User: Which surface does this minibinder cover on its target, an extracellular fatty acid-binding protein-like protein from geckos?

Target: MKVWLLGLGLALLCSVHAQIECSGNERLIEGTWHVIALASNCDHFLKNKDSMKMVTASLSITGEGKFRVTSNFPTPNGCKKVVMDFQQTENGMYTRTSDMGKETIEIVKSNCKDYAISSVKIERGDKTSTHVVLYSKDREVSQEIAQEFKAVVESKGLTSDQTVFFPPEVACENVE

Starting binder: MTEEEVLKKLKSMYAEAVNGNMDPMDMIFAAYGMMLEFAKKKNPSDDFKEKFEKLMKKYEEYFQKRQNS

Predicted structure:
Amino acid sequence: MKVWLLGLGLALLCSVHAQIECSGNERLIEGTWHVIALASNCDHFLKNKDSMKMVTASLSITGEGKFRVTSNFPTPNGCKKVVMDFQQTENGMYTRTSDMGKETIEIVKSNCKDYAISSVKIERGDKTSTHVVLYSKDREVSQEIAQEFKAVVESKGLTSDQTVFFPPEVACENVE
Amino acid sequence: MTEEEVLKKLKSMYAEAVNGNMDPMDMIFAAYGMMLEFAKKKNPSDDFKEKFEKLMKKYEEYFQKRQNS
Repeated sequence: MKVWLLGLGLALLCSVHAQIECSGNERLIEGTWHVIALASNCDHFLKNKDSMKMVTASLSITGEGKFRVTSNFPTPNGCKKVVMDFQQTENGMYTRTSDMGKETIEIVKSNCKDYAISSVKIERGDKTSTHVVLYSKDREVSQEIAQEFKAVVESKGLTSDQTVFFPPEVACENVE
Repeated sequence: MTEEEVLKKLKSMYAEAVNGNMDPMDMIFAAYGMMLEFAKKKNPSDDFKEKFEKLMKKYEEYFQKRQNS
């Protein structure tokens, strides 16, 4: 089982675990989502960002407070489908504390239909990482949405040098 | 990167993560970057496949324990 995709699942969690301002329309979040852009201050992100490719995942609601994220991940054995099941354990999904540290997850902006911008902060002792993610059901977004994302990135203390907009080519093209 | 370098890096990151010294998101970024560079290798050795799968099981156990309610 491909555990390292849990980090990418955490990025997708921002669109699912955060109470999206779309209460009462949860079915609208189901479907295929693409990570259009990502900003982060993590060292390996900064090193690898220009070679990274778009991640695509499918989200489905599997029960009350339950959802399933399915994604394709490149492995030495080819592209493999990774399925992660999540259960909502805290309303709001604002802050989670674990042995991995304190996670703060926020949906900063969404139209409740086909795009979302999320922010994730992870605090571990004196170390902090910050991430801003742009998701869309389309493989491209409008210039207006791209500018909204860039504004959120700046508001979280990240720079354009810490940001990547992925080309529309996905890392694993097999969506099935 | 060689098969040995990939395995050594993954083991090092696991050890750092267990000790609280590595950001879990950055661990995924590192693994993703390595897998993209390595994904074109059509015939990884059987030794690599076995060691890789064992190491991924350790990663899975680490994350599952941290995500359980």

Expert: The binder's second helix lies against a largely hydrophobic patch that includes target L38, F45, M52 and F73, bordered by H44 and P76. The preceding loop reaches target R124 and S129, and the third helix touches M100. All structures and outcomes here are computed predictions, not measured results.

User: What does F29H do? Binder F29 sits in the second helix against target L38, F45, M52 and their neighbors.

Expert: The calculation strongly disfavors it, and no reliable pose emerges. Histidine is probably too polar for this greasy pocket.

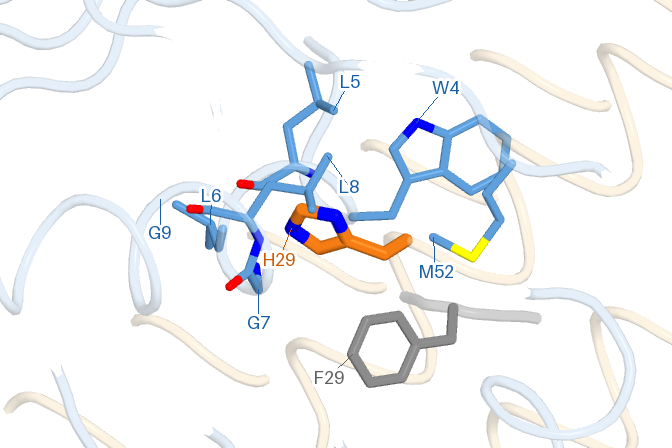
F29H near target W4–G9 and M52, with the old side chain gray, the new one orange and target residues blue, as in all close-ups. Here and below, any dashes link polar atoms that lie close in one sampled model; some don't hold up in repeat predictions, and the text doesn't count them.

User: How about P24R, D26V and E53D? Binder P24 rests on target M100 and I122, D26 hydrogen-bonds to the H44 and F45 backbone, and E53 grazes N77.

Expert: This mutant is predicted to be deleterious and has no dependable pose. Valine cannot accept aspartate's hydrogen bonds, which may matter, but the three effects are inseparable.

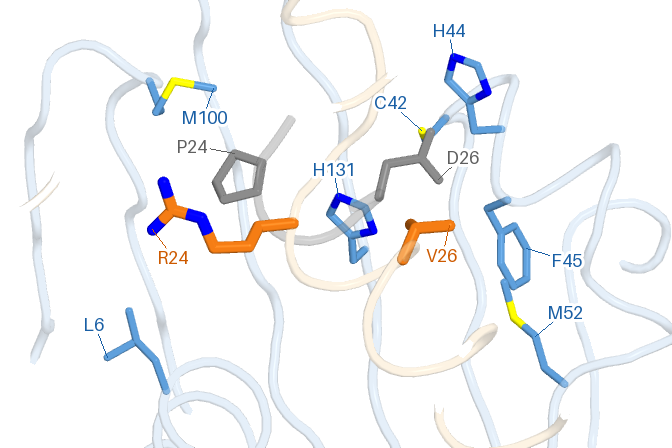
D26V and P24R near target H44, F45 and M100.

User: And M34A with Q67L? Binder M34 has no lasting contact, while Q67, in the third helix, brushes target F86.

Expert: The pair is much more likely to bind, by the model, and becomes the parent sequence. L67 lies against target R96 and M100, with a backbone hydrogen bond to R96; A34 still makes no stable contact. Added hydrophobic burial is a plausible reason, though neither substitution is tested alone.

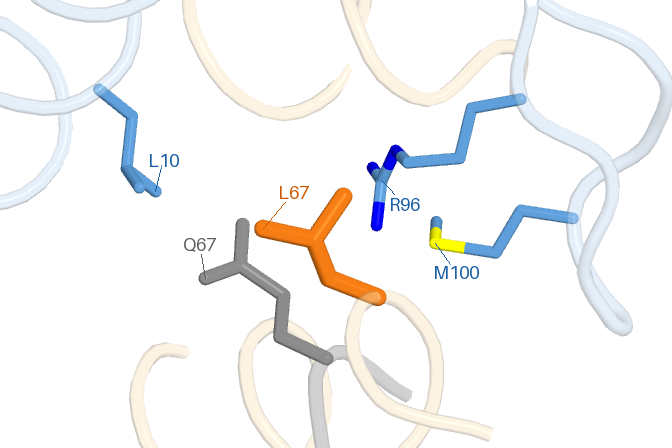
Q67L beside target R96 and M100.

User: What about D26L and S69R? Binder D26 now bonds to the backbone of target D43, H44 and F45, and terminal S69 to D99.

Expert: They are predicted to be strongly deleterious, leaving the placement uncertain. Aspartate seems to cap the start of a target helix, accepting bonds from exposed backbone amides as leucine cannot. S69R may also contribute.

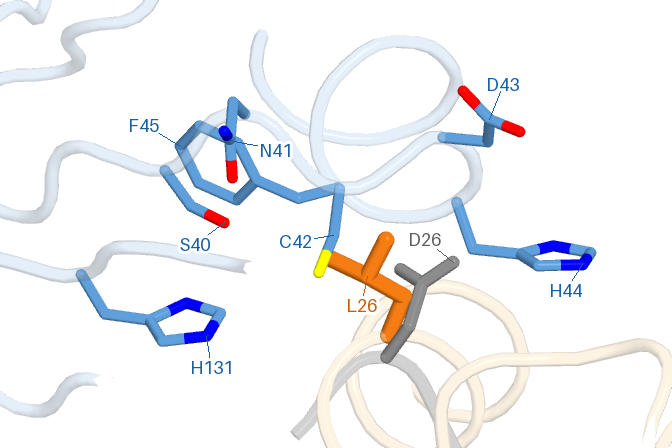
D26L near target C42, D43, H44 and F45.

User: Take N21K, M35S and R66K. Binder N21 skims target R124 and K127, M35 touches W4, and R66 lies on M100.

Expert: Strongly favored by the calculation, this becomes the parent sequence. The pose shifts: S35 nestles against target T75 and P76, K66 adds a backbone hydrogen bond with D99, and binder D23 gains a bond to H131. K21 only grazes R124. The smaller serine may let the helix settle closer, but the credit belongs to the set.

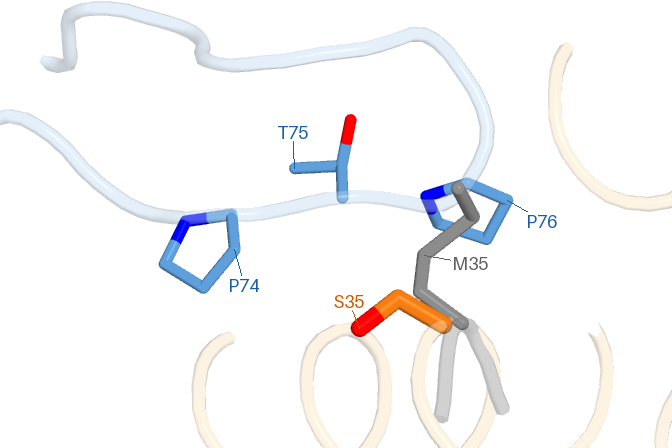
M35S beside target P74, T75 and P76.

User: What happens with D23W and E60T? Binder D23 hydrogen-bonds from its loop to target S129 and H131; E60 lightly touches T75, N77 and K80.

Expert: Binding becomes less likely, by the model. W23 spreads across target C42, I122, R124 and K127–S129, and T60 meets F73, but both hydrogen bonds vanish and binder M25 leaves V120 and I122. Bulk appears to be a poor exchange for those interactions.

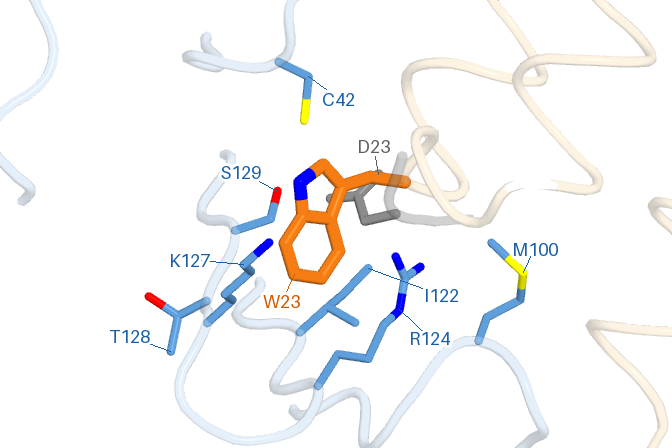
D23W among target I122, R124 and S129.

User: And E16Q, M22Q and M25S? Binder E16, in the first helix, hydrogen-bonds to target H44, M22 leans on H44, and M25 contacts V120, I122 and H131.

Expert: The calculation strongly disfavors the trio. Q16 loses its contact, while Q22 bonds through its backbone to target R124 and S25 bonds to H131. These polar links may not repay the lost methionine packing, although E16Q could be responsible too.

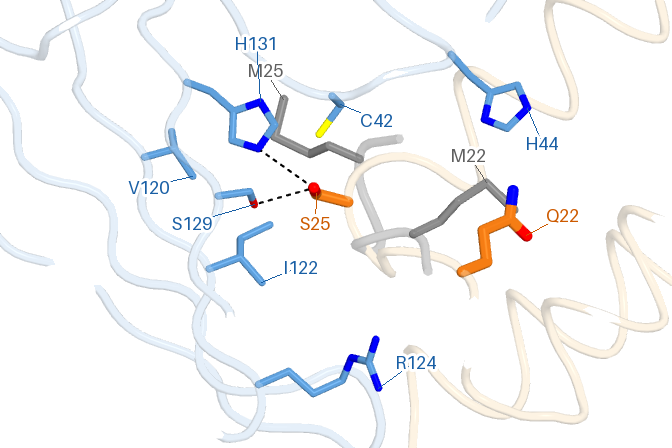
M25S and M22Q near target H44, V120, I122 and H131.

User: How does D26Y fare with L67Q? Binder D26 holds the target's D43–F45 backbone, and L67 lies on M84 and R96.

Expert: The pair is predicted to be highly deleterious, with no trustworthy pose. Tyrosine presumably cannot reproduce the compact cap, and glutamine gives up leucine's hydrophobic surface. Either could matter.

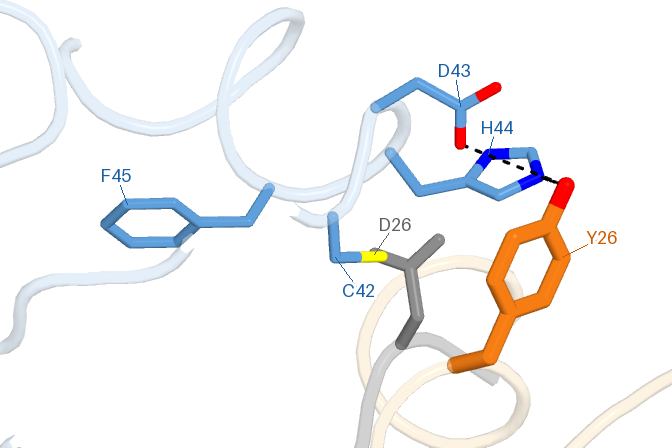
D26Y near target C42–F45.

User: What about A31K, M56F and L67K? Binder A31 skims target P74–P76, M56 rests on P76, and L67 on M84 and R96.

Expert: This mutant is disfavored by the calculation. K31 brushes target V82, F56 covers T75 and P76, and K67 keeps M84 while adding a bond to the V83 backbone. Those contacts do not explain the decline, but binder D23 and D26 each lose a hydrogen bond, which might.

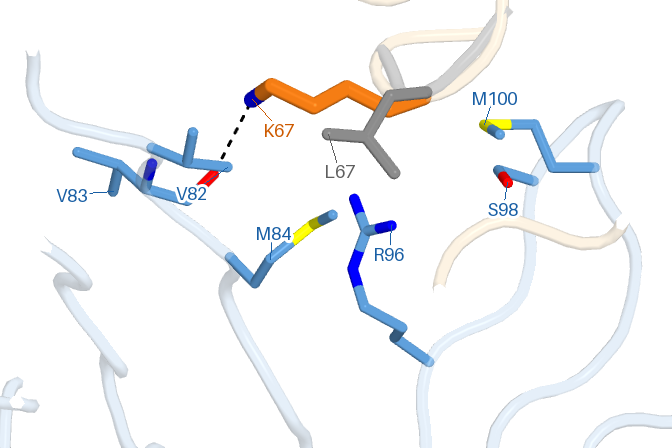
L67K near target V83, M84 and R96.

User: What does E16Q do alone, given binder E16's hydrogen bond to target H44?

Expert: It is far less likely to bind, by the model. Q16 has no persistent contact, the pose moves, and binder M22 also leaves H44. The carboxylate seems to hold that histidine better than an amide does. This substitution could suffice to explain the earlier triple mutant's decline.

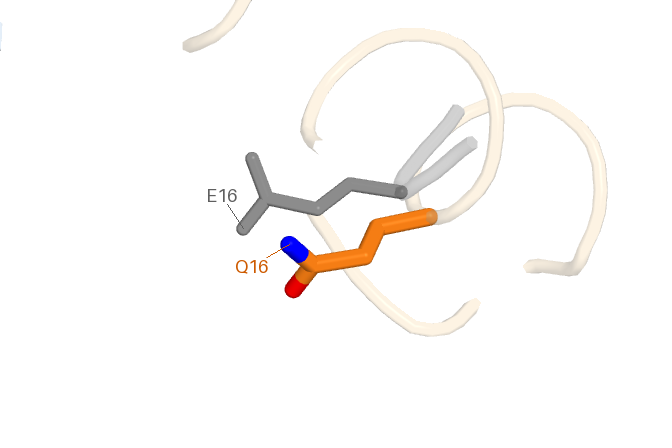
E16Q, with no target residue close enough to draw.

User: Consider A30L, Y32F and S35E. Binder A30 touches target H44, Y32 contacts M52 and P74 and bonds to the K53 backbone, and S35 sits against T75 and P76.

Expert: Together they are strongly disfavored by the calculation. In a shifted pose, L30 stays on target H44, E35 bonds to N77, and F32 touches several residues but lacks the K53 bond. The missing hydroxyl or crowding from the larger side chains could be the cause.

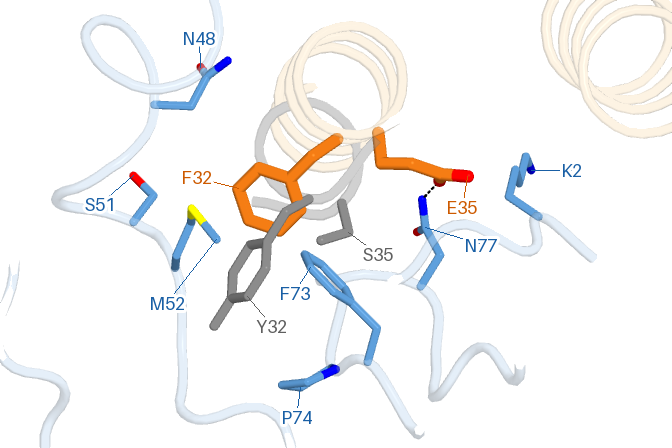
Y32F and S35E near target M52, P74 and N77.

User: And F29L? Binder F29 contacts target L38, H44, F45 and M52.

Expert: It is predicted to be strongly deleterious. Leucine reaches target L38, C42 and F45 but loses H44 and M52, and binder M25 slips off V120 and I122. Hydrophobicity alone seems insufficient; the pocket probably suits the broad phenyl ring.

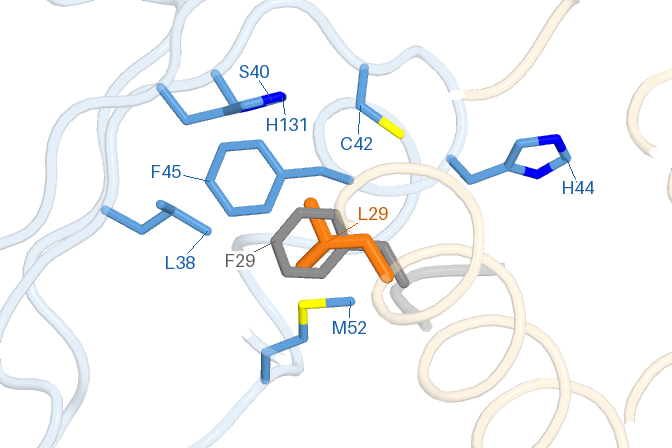
F29L among target L38, F45 and M52.

User: What of Y32H, where the binder's tyrosine meets target M52, P74 and the K53 backbone?

Expert: By the model, binding is much less likely. Histidine retains only M52, and binder I28 loses target F73. The shorter ring probably cannot both cover the patch and reach the backbone.

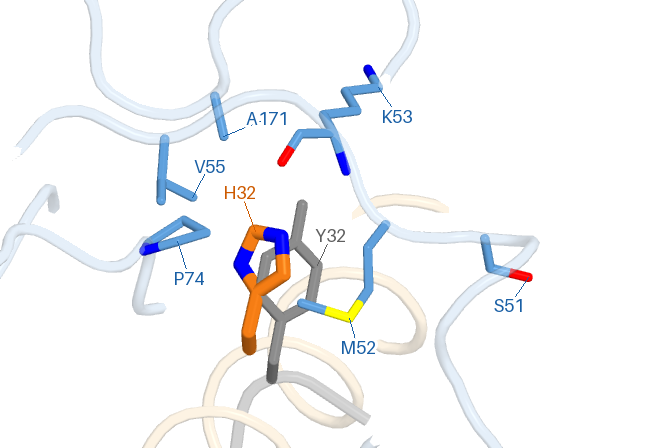
Y32H near target M52, K53 and P74.

User: How about F29V with E60G? Binder F29 fills the pocket at target L38 and F45, while E60 only skims T75, N77 and K80.

Expert: The calculation strongly disfavors this mutant. V29 keeps just target F45 and M52, and G60 grazes W4. An underfilled pocket would agree with the leucine result, though glycine may also loosen the third helix.

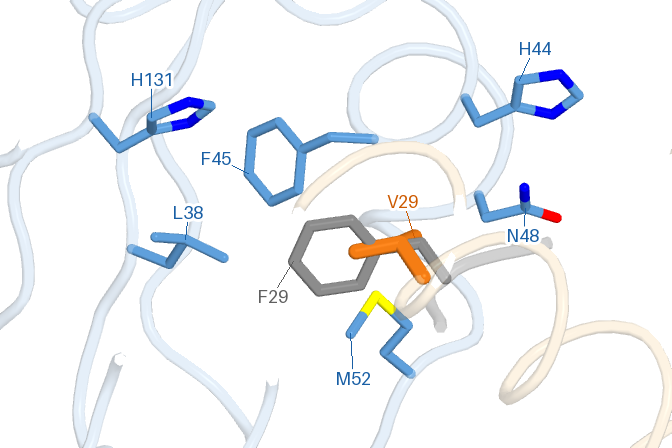
F29V near target L38, F45 and M52.

User: And D26Y with G33R? Binder D26 bonds to the target's D43–F45 backbone, and G33 brushes N48.

Expert: The predicted effect is severely deleterious, and the pose is unresolved. Every mutant replacing D26 shares that uncertainty, which suggests the cap matters, although each carries at least one other substitution.

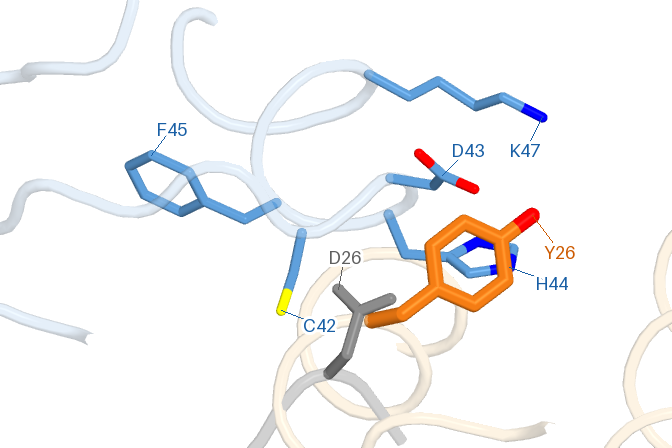
D26Y near target D43, H44, F45 and K47.

User: What about Y32L and A34E? Binder Y32 spans target M52, K53 and P74, and A34 just reaches P76.

Expert: This pair is far less likely to bind, by the model, and finds no convincing placement. Leucine lacks both ring and hydroxyl, a likely cost, while glutamate may sit poorly beside the proline.

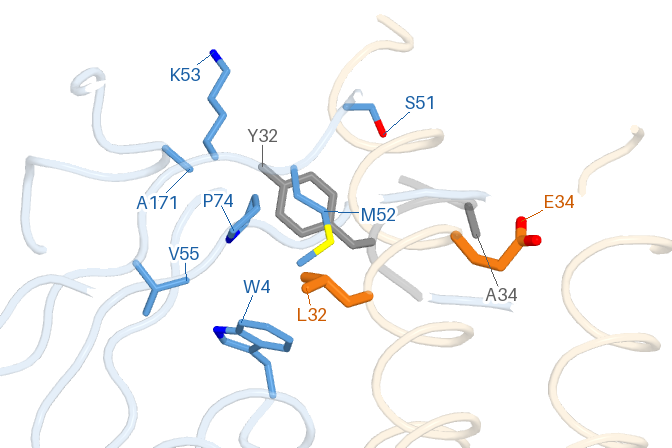
Y32L and A34E near target M52, K53 and P74.

User: Take A34G and L36F. Binder A34 grazes target P76, and L36 rests on S51.

Expert: They are heavily disfavored by the calculation. G34 makes no lasting contact and F36 extends over target S51–K53, but the pose shifts and binder D23 loses R124 and H131. The ring may push the binder out of register, or glycine may weaken the helix.

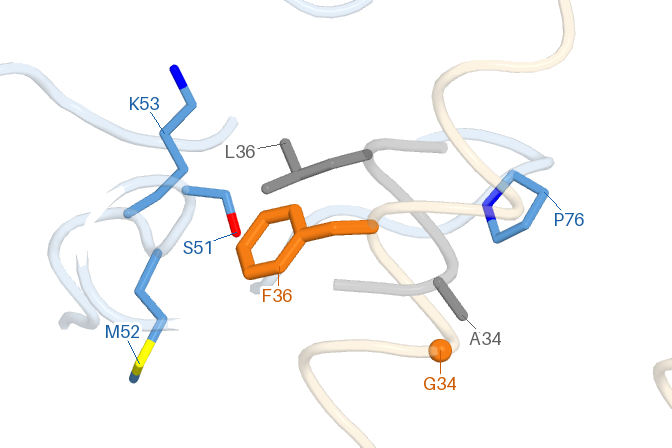
L36F and A34G near target S51, M52, K53 and P76.

User: What does E53K do? Binder E53, in the third helix, only brushes target N77.

Expert: It is predicted to be beneficial and becomes the parent sequence. The lysine lies against target N77 and bonds to it through its own backbone. Binder Y32 gains V55 and S35 gains P74, although D26 loses its D43 bond and K21 approaches the like-charged K127. With no salt bridge from the new lysine, closer seating on the target's loop is the likelier reason.

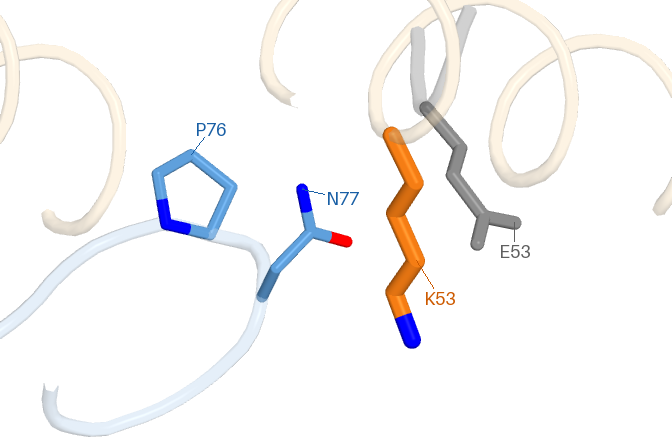
E53K beside target P76 and N77.

User: Which design is best overall, and what does this target want?

Expert: The best carries N21K, M34A, M35S, E53K, R66K and Q67L. It has a confidently modelled interface and is much more likely to bind than the start, by the model.

Final binder: MTEEEVLKKLKSMYAEAVNGKMDPMDMIFAAYGASLEFAKKKNPSDDFKEKFKKLMKKYEEYFQKKLNS

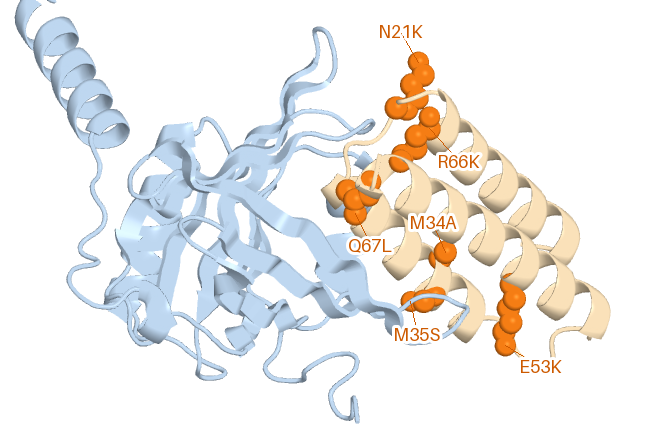
The final complex, target pale blue and binder pale orange, with side chains that differ from the start as orange spheres.

The predictions favor phenylalanine at binder 29 for the target's L38, F45 and M52 pocket, tyrosine at 32 to reach P74 and the K53 backbone, and glutamate at 16 for H44. Lysine at binder 53 is favored beside target N77. Each has support from a single substitution.

Combined substitutions suggest keeping aspartate at binder 26 for the target's H44 and F45 backbone, aspartate at 23 for S129 and H131, and methionine at 25 against V120 and I122. They also point to small residues at binder 34 and 35 beside target P76, and leucine at 67 against M84.

The predictions argue against shrinking the two aromatics, neutralizing the acidic anchors, or adding bulk that gains contacts at the cost of existing hydrogen bonds.